User: The target is a transcription regulator PadR N-terminal domain-containing protein from Actinomycetota.

Target sequence: MSSTRLFVLGALAKGGPMHGHQLRRMAQIDRTELWTDIKPGSLYGVLHRMQAEGIITAVRSEQEGNRPERTVYAITDEGRNEFRFLREKALRDTKLRPDPIDLALQNAQDMNESELRAILENLRAVVAGELEAWRNLQSAAAPHIAGLERIIIQHTEARLRAEVEWHDELLARLPELLAELAGSAAESRD

Starting binder: KKKKKGRINFLQLKELFRILMDAKRNGDTDPKKLVEEFMELMDSDDEDLFEIVLKIVEKFKKSR

Folding the sequences together gives this model.
């Protein structure tokens, strides 16, 4: 289910009517939760389909929508039903998103170990830096965070921490793992 | 003397984080300018939010 539909319906349900350009800006801001960049036409296509489905409606000027970035959208009663459905579905979704690094590693057995290690050490350093920066930002913002926002913000830290731990394990085992593939290939020839 | 307790949410904090990380990559920028960029992105003229975010940015830059 598209995170974009849930985002749009949630924004309109909570904040009331909004311009298409406001929704686009908010959607582009949250790019790290999307696997691909959202193009401006892509969002307006989603808004067009949602309007055609009757889950949002154009409310400003009450004219035919022909410039979606300037159109004011509001959620409908059908949209509130769809929002509740999508929210519940998201809360029950346990699917992990694929990570391109897994595919790259699956195809890295013929790379020079020293070069691969240098790349992975740099990636680990970047993620560790982001973890530290996020922790510092959370600490600085702590007096101004309340309710479920606290656990949502901590969820980003938890993900970054898991990434650092995974990188540490990968780097520690890299020589052994590469040697296993080389040894296995030689034995299978006989 | 009397303080209002302002709030910041996850989306606002993620936006601020991106602004701060971009500034770090491109060289440090004056905290007030970074907050002005944040306020423009949020389409807000809330003076209390400005002050809260400025305090956060100043604390963040000191903790490095």
């Amino acid at each position: 289910m598209s995170s974009t539909r849930l985002f749009v319906l949630g924004a309109l349900a909570k904040g009331g009517p909004m311009h298409g350009h406001q929704l686009r800006r908010m959607a582009q801001i949250d790019r790290t939760e999307l696997w691909t960049d959202i193009k401006p036409g892509s969002l307006y296509g989603v808004l067009h389909r949602m309007q055609a489905e009757g889950i949002i409606t154009a409310v400003r000027s009450e004219q035919e929508g022909n410039r979606p970035e300037r159109t004011v959208y509001a959620i409908t009663d059908e949209g509130r039903n769809e929002f509740r459905f999508l929210r519940e579905k998201a809360l029950r979704d346990t699917k992990l998103r694929p990570d391109p690094i897994d595919l790259a590693l699956q195809n890295a057995q013929d790379m020079n170990e020293s070069e691969l290690r240098a790349i992975l050490e740099n990636l680990r350093a970047v993620v560790a830096g982001e973890l530290e920066a996020w922790r510092n930002l959370q600490s600085a913002a702590a007096p101004h965070i309340a309710g479920l926002e606290r656990i949502i913000i901590q969820h980003t830290e938890a993900r970054l921490r898991a990434e650092v731990e995974w990188h540490d394990e990968l780097l520690a085992r890299l020589p052994e793992l590469l040697a296993e593939l080389a040894g296995s290939a030689a034995e299978s020839r006989d | 003397k009397k303080k209002k307790k302002g709030r910041i949410n996850f989306l606002q904090l993620k936006e601020l984080f991106r602004i701060l990380m971009d500034a770090k990559r491109n060289g440090d920028t004056d905290p007030k300018k970074l907050v002005e960029e944040f306020m423009e992105l949020m389409d807000s003229d809330d003076e209390d939010l400005f002050e809260i975010v400025l305090k956060i940015v100043e604390k963040f830059k000191k903790s490095r």

Model: All structures and outcomes here are computed by a prediction model, and real binding may differ.

User: The binder's Ser63, in helix 3, lies against the target's Asn136. What does S63L do?

Model: Computed binding stays about level, so the starting binder remains the working design. Leucine meets the same Asn136, while the binder's Gly6 loses a backbone hydrogen bond to the target's His144. A polar partner probably offers little to a greasier side chain.

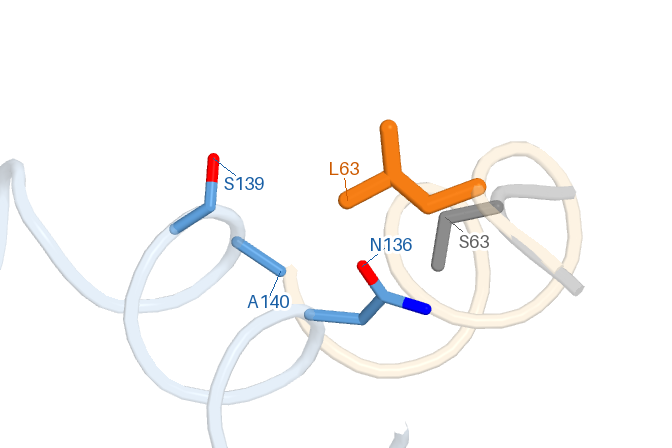
S63L near the target's Asn136, Ser139 and Ala140, with the old side chain gray, the new one orange and target residues blue. The close-ups each come from a single predicted structure, whose polar contacts are dashed; a bond that most other predictions lack is treated as absent in the text.

User: In binder helix 1, Lys14 rests on the target's Trp134 and Leu16 grazes its Leu137. What about K14R + L16F?

Model: This mutant is predicted to impair binding and is dropped. Arg14 only brushes the target's Leu34 and Trp134, and Phe16 finds no lasting partner. Binder Leu20 gains the target's Leu137, but binder Asn9 and Ser63 lose their contacts. The bulkier residues may shift the helix, though either could be responsible.

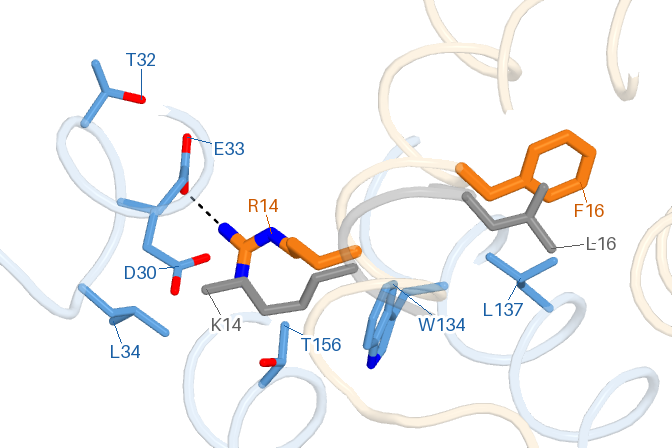
K14R + L16F with target residues including Leu34, Trp134 and Leu137.

User: Binder Glu15 touches the target's Ile29, and Leu41, in helix 2, makes a backbone hydrogen bond to the target's Arg25. How does E15A + L41V fare?

Model: It is favored by the calculation and becomes the working design. Ala15 keeps the Ile29 contact, and Val41 joins it there in place of the bond to Arg25. Binder Ser63 leaves the target's Asn136. Hydrophobic Ile29 plausibly prefers small nonpolar neighbors to an acid, but neither change can be credited alone.

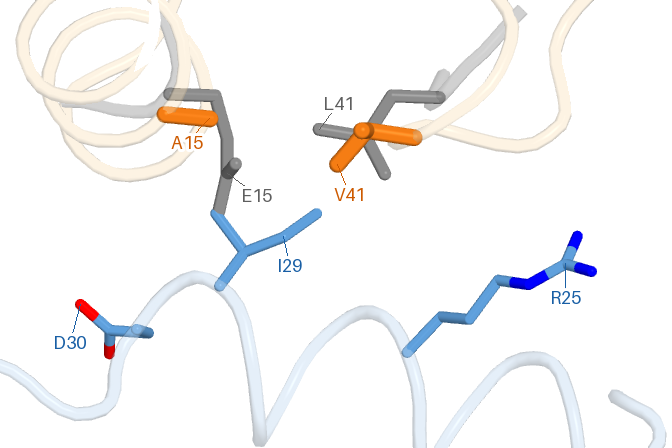
E15A + L41V beside the target's Arg25, Ile29 and Asp30.

User: Binder Leu13 sits among the target's Trp134, Leu137 and Ile153, and Lys59 lies against its Ala140. What happens with L13H + K59I?

Model: The pair is predicted to be harmless, but no better, and is not kept. Both new residues retain the old partners. Binder Leu11 and Lys14 gain contact with the target's Ile29, while binder Ile8 stops nestling against its His144. The site seems to tolerate a polar ring at 13, unless the two changes offset each other.

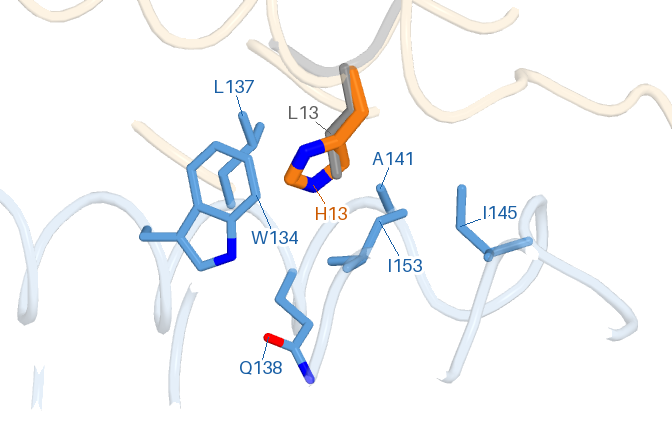
L13H among the target's Trp134, Leu137, Ala141 and Ile153.

User: Ile8, in the binder's opening loop, leans on the target's His144 and forms a backbone-to-backbone hydrogen bond with it. Binder Leu11 touches the target's Asp30. And I8V + L11F?

Model: The calculation shows no real preference, so the working design stands. Val8 preserves both interactions, as suits a bond that needs no particular side chain. Phe11 trades Asp30 for the target's Phe7 and Trp35, aromatic company that brings no evident advantage.

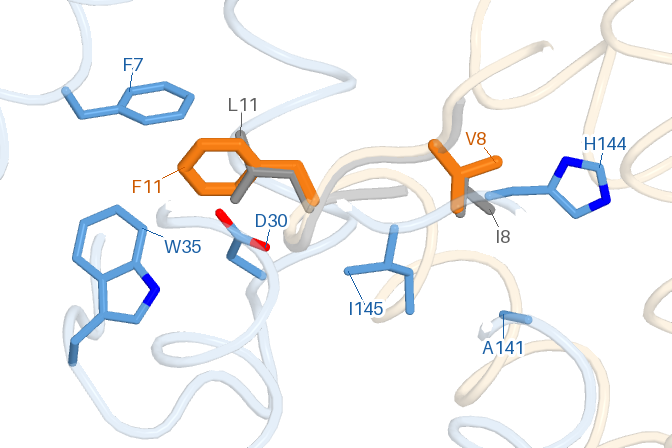
I8V + L11F with the target's Phe7, Asp30, Trp35 and His144.

User: Binder Ala15 touches the target's Ile29, and Arg18 is close to the target's similarly charged Arg31. What does A15R + R18H give?

Model: Computed binding hardly moves, and the mutant is set aside. Arg15 leaves Ile29 and just skims the target's Gln28, while His18 has no consistent contact. Relief from repulsion might balance the lost nonpolar contact, or both may matter little.

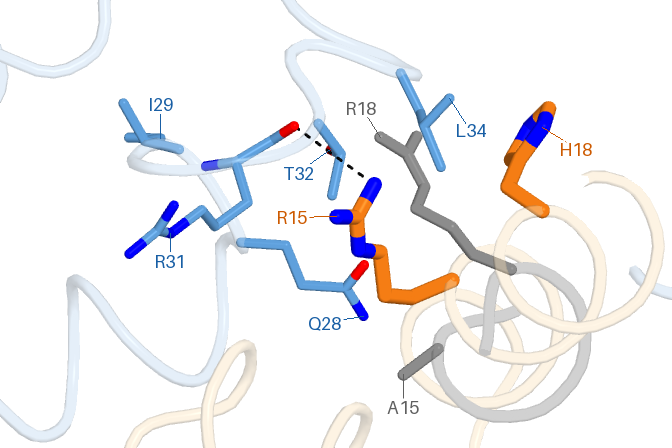
A15R + R18H near the target's Gln28, Ile29 and Arg31.

User: The binder's loop residue Asn9 lies against the target's Glu149. What about N9H?

Model: It is predicted to be neutral and is not adopted. His9 keeps the contact and adds a hydrogen bond to Glu149, and binder Leu11 reaches the target's Phe7. The new bond may merely replace one with water.

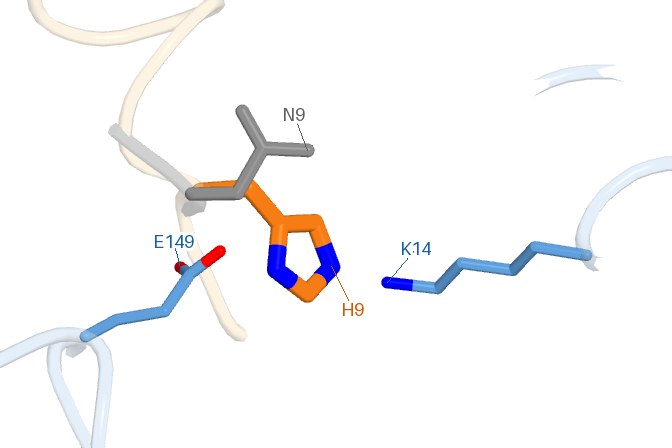
N9H beside the target's Lys14 and Glu149.

User: Binder Lys14 now touches the target's Leu34 and Trp134. How does K14Q do?

Model: The calculation neither favors nor disfavors it, so lysine stays. Gln14 makes only glancing contact with the target's Thr32, Leu34, Trp35 and Trp134, while binder Ser63 gains a hydrogen bond to the target's Asn136. A positive charge at 14 appears dispensable here.

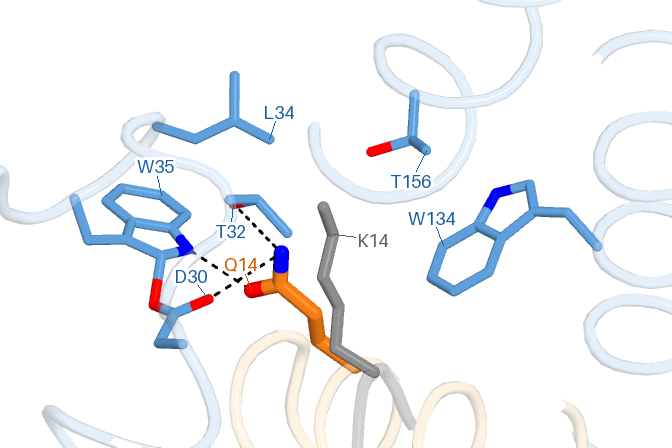
K14Q with target residues including Thr32, Leu34, Trp35 and Trp134.

User: Binder Arg7 rests on the target's Ala146, and Phe17 covers its Glu130, Ala133, Trp134 and Leu137. What comes of R7N + F17W?

Model: Predicted binding is essentially unchanged, and neither change is carried forward. Asn7 only grazes the target's His144 and Ala146. Trp17 keeps phenylalanine's partners, reaches the target's Leu160 and hydrogen-bonds to the Glu130 backbone. There seems to be room for a larger ring, though the looser contact at 7 could mask a benefit.

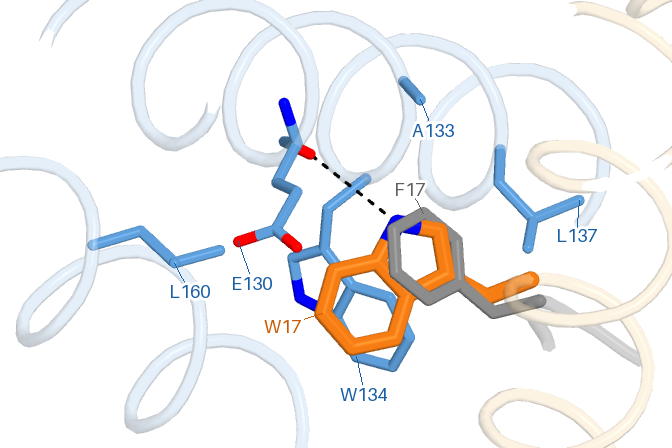
F17W against the target's Glu130, Ala133, Trp134, Leu137 and Leu160.

User: Binder Phe10 sits against the target's Trp134, Ile152 and Ile153, with a backbone hydrogen bond to its Glu149. Binder Ala15 touches the target's Ile29. What about F10Y + A15V?

Model: These changes are predicted to be harmless, with no gain to justify keeping them. Tyr10 holds the old contacts, adds the target's Trp35 and hydrogen-bonds to its Thr156. Val15 stays on Ile29. Burying a hydroxyl may cost about as much as its bond returns.

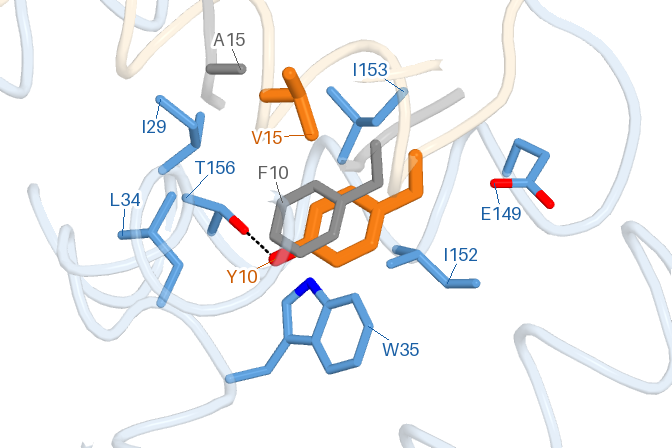
F10Y + A15V with target residues including Ile29, Trp35, Ile153 and Thr156.

User: Binder Phe10 and Lys14 both touch the target's Trp134. What does F10V + K14S do?

Model: Computed binding holds roughly steady, leaving the working design as it is. Val10 loses Trp134 but keeps the target's Ile152 and Ile153 and the backbone bond to Glu149. Ser14 scarcely reaches Trp134. This suggests that position 10 can manage with a modest hydrophobic side chain.

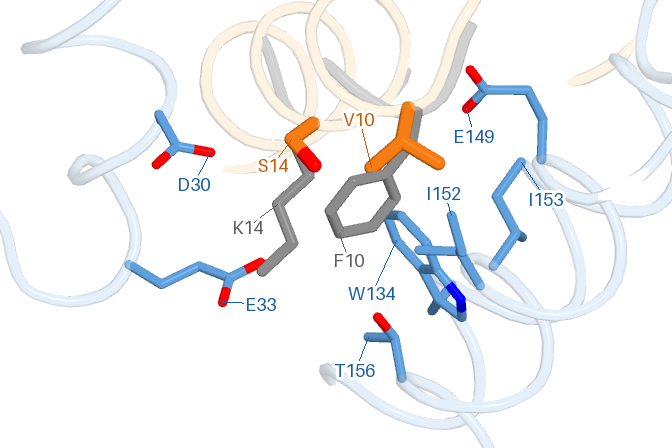
F10V + K14S near the target's Trp134, Glu149, Ile152 and Ile153.

User: Back at binder Arg7, which touches the target's Ala146, what about R7Y?

Model: The calculation is indifferent, so arginine remains. Tyr7 lies across the target's His144 and Ala146, and binder Lys14 forms a salt bridge with the target's Asp30. The contacts don't explain why these additions bring nothing.

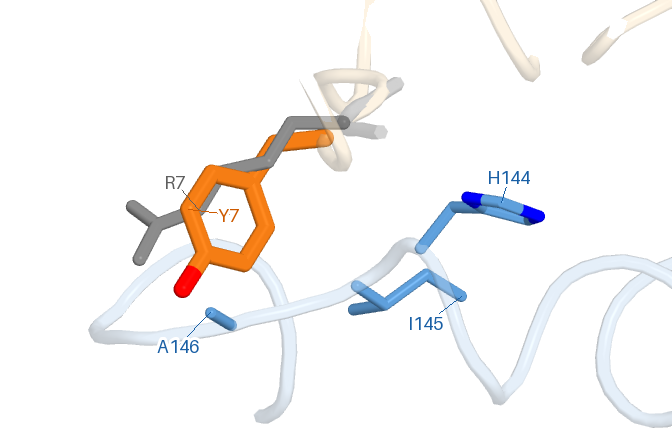
R7Y beside the target's His144, Ile145 and Ala146.

User: Binder Arg18 is still near the positive charge of the target's Arg31. How does R18Q fare?

Model: Predicted binding is much the same, and the change is not retained. Uncharged Gln18 settles against Arg31. The repulsion was probably weak, perhaps screened by water.

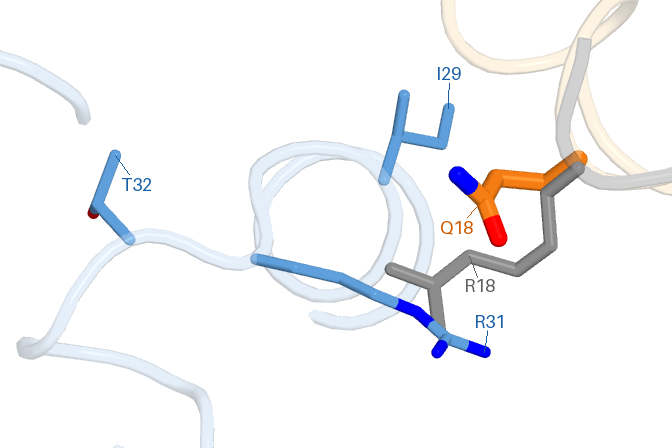
R18Q near the target's Ile29, Arg31 and Thr32.

User: Binder Leu13 touches the target's Trp134, Leu137 and Ile153. What happens with L13F?

Model: Computed binding goes up, and this mutant becomes the working design. Phe13 keeps those partners and extends to the target's Gln138, Ala141 and Ile145. Binder Leu11 gains the target's Phe7 and Ile29, and binder Lys14 leaves Trp134 and hydrogen-bonds to the target's Asp30 backbone. Binder Ile8 loosens against the target's His144. The large nonpolar ring likely fills this mostly hydrophobic pocket better than leucine or the smaller, more polar histidine.

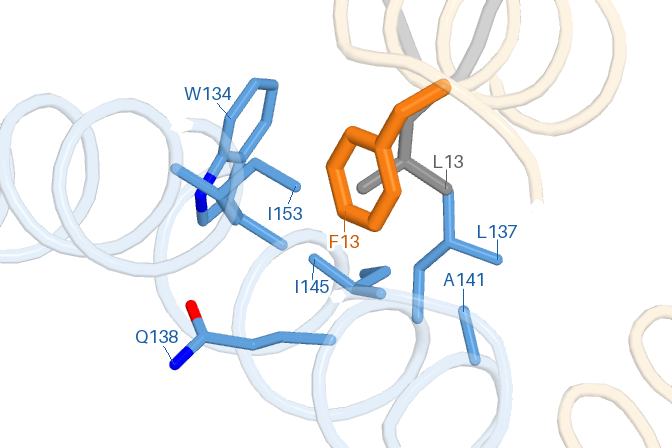
L13F among the target's Trp134, Leu137, Gln138, Ala141, Ile145 and Ile153.

User: Ile52, in binder helix 3, leans on the target's His144. And I52V?

Model: It is predicted to be harmless but not helpful, so isoleucine stays. Val52 still reaches His144, although binder Arg7 loses the target's Ala146. The extra carbon of isoleucine appears to matter little.

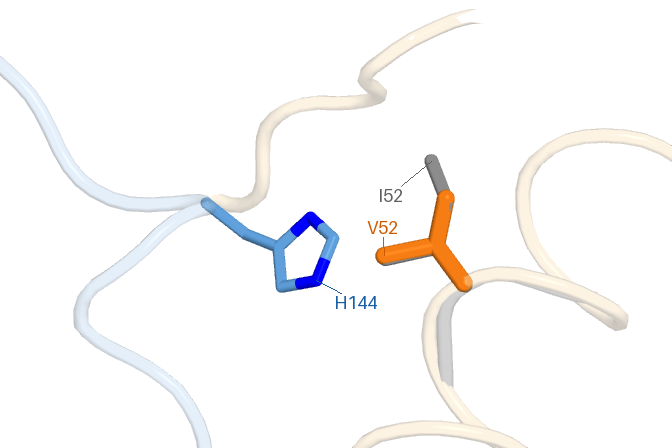
I52V beside the target's His144.

User: With Phe13 in place, binder Arg18 lies against the target's Trp35. What does R18Q do in this setting?

Model: Computed binding shows no clear shift, and Arg18 is kept. Gln18 gives up Trp35 for a hydrogen bond to the target's Ile29 backbone, possibly an even exchange.

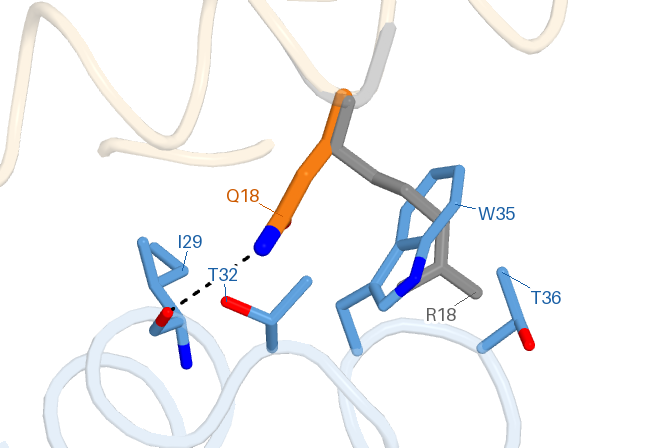
R18Q near the target's Ile29, Thr32, Trp35 and Thr36.

User: Which design comes out best, and what does this target want from a binder?

Model: The best carries L13F + E15A + L41V. The calculation favors it over the start by a wide margin and is confident in its interface.

Final binder: KKKKKGRINFLQFKALFRILMDAKRNGDTDPKKLVEEFMEVMDSDDEDLFEIVLKIVEKFKKSR

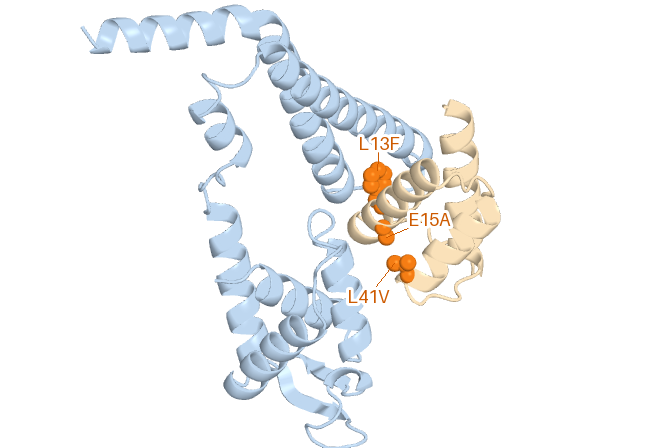
The whole final complex, with the target pale blue, the binder pale orange and side chains that differ from the start as orange spheres.

The predictions favor a hydrophobic face on binder helix 1 covering the target's Trp134, Leu137 and Ile153. The clearest preference is phenylalanine at binder position 13, reaching toward the target's Ala141 and Ile145. On either side, position 10 accepts aromatic residues or valine, and 17 accepts phenylalanine or tryptophan. Beside the target's Ile29, alanine at binder position 15 and valine at 41 are favored as a pair over glutamate and leucine.

Binder Gly6 and Ile8 make backbone hydrogen bonds to the target's His144, and Phe10 makes one to its Glu149. In helix 3, binder Ile52, Ile56 and Phe60 lay nonpolar side chains along the target's surface from Ala133 to His144, though Ile56 and Phe60 are untested. Binder Lys14 and Asp43 form salt bridges with the target's Asp30 and Arg25, respectively.

The combination to avoid is arginine at binder position 14 with phenylalanine at 16. Extra hydrogen bonds from positions 9, 10, 17 and 18 bring no predicted gain in these mutants, so the predictions favor filling the hydrophobic pocket over adding polar contacts around it.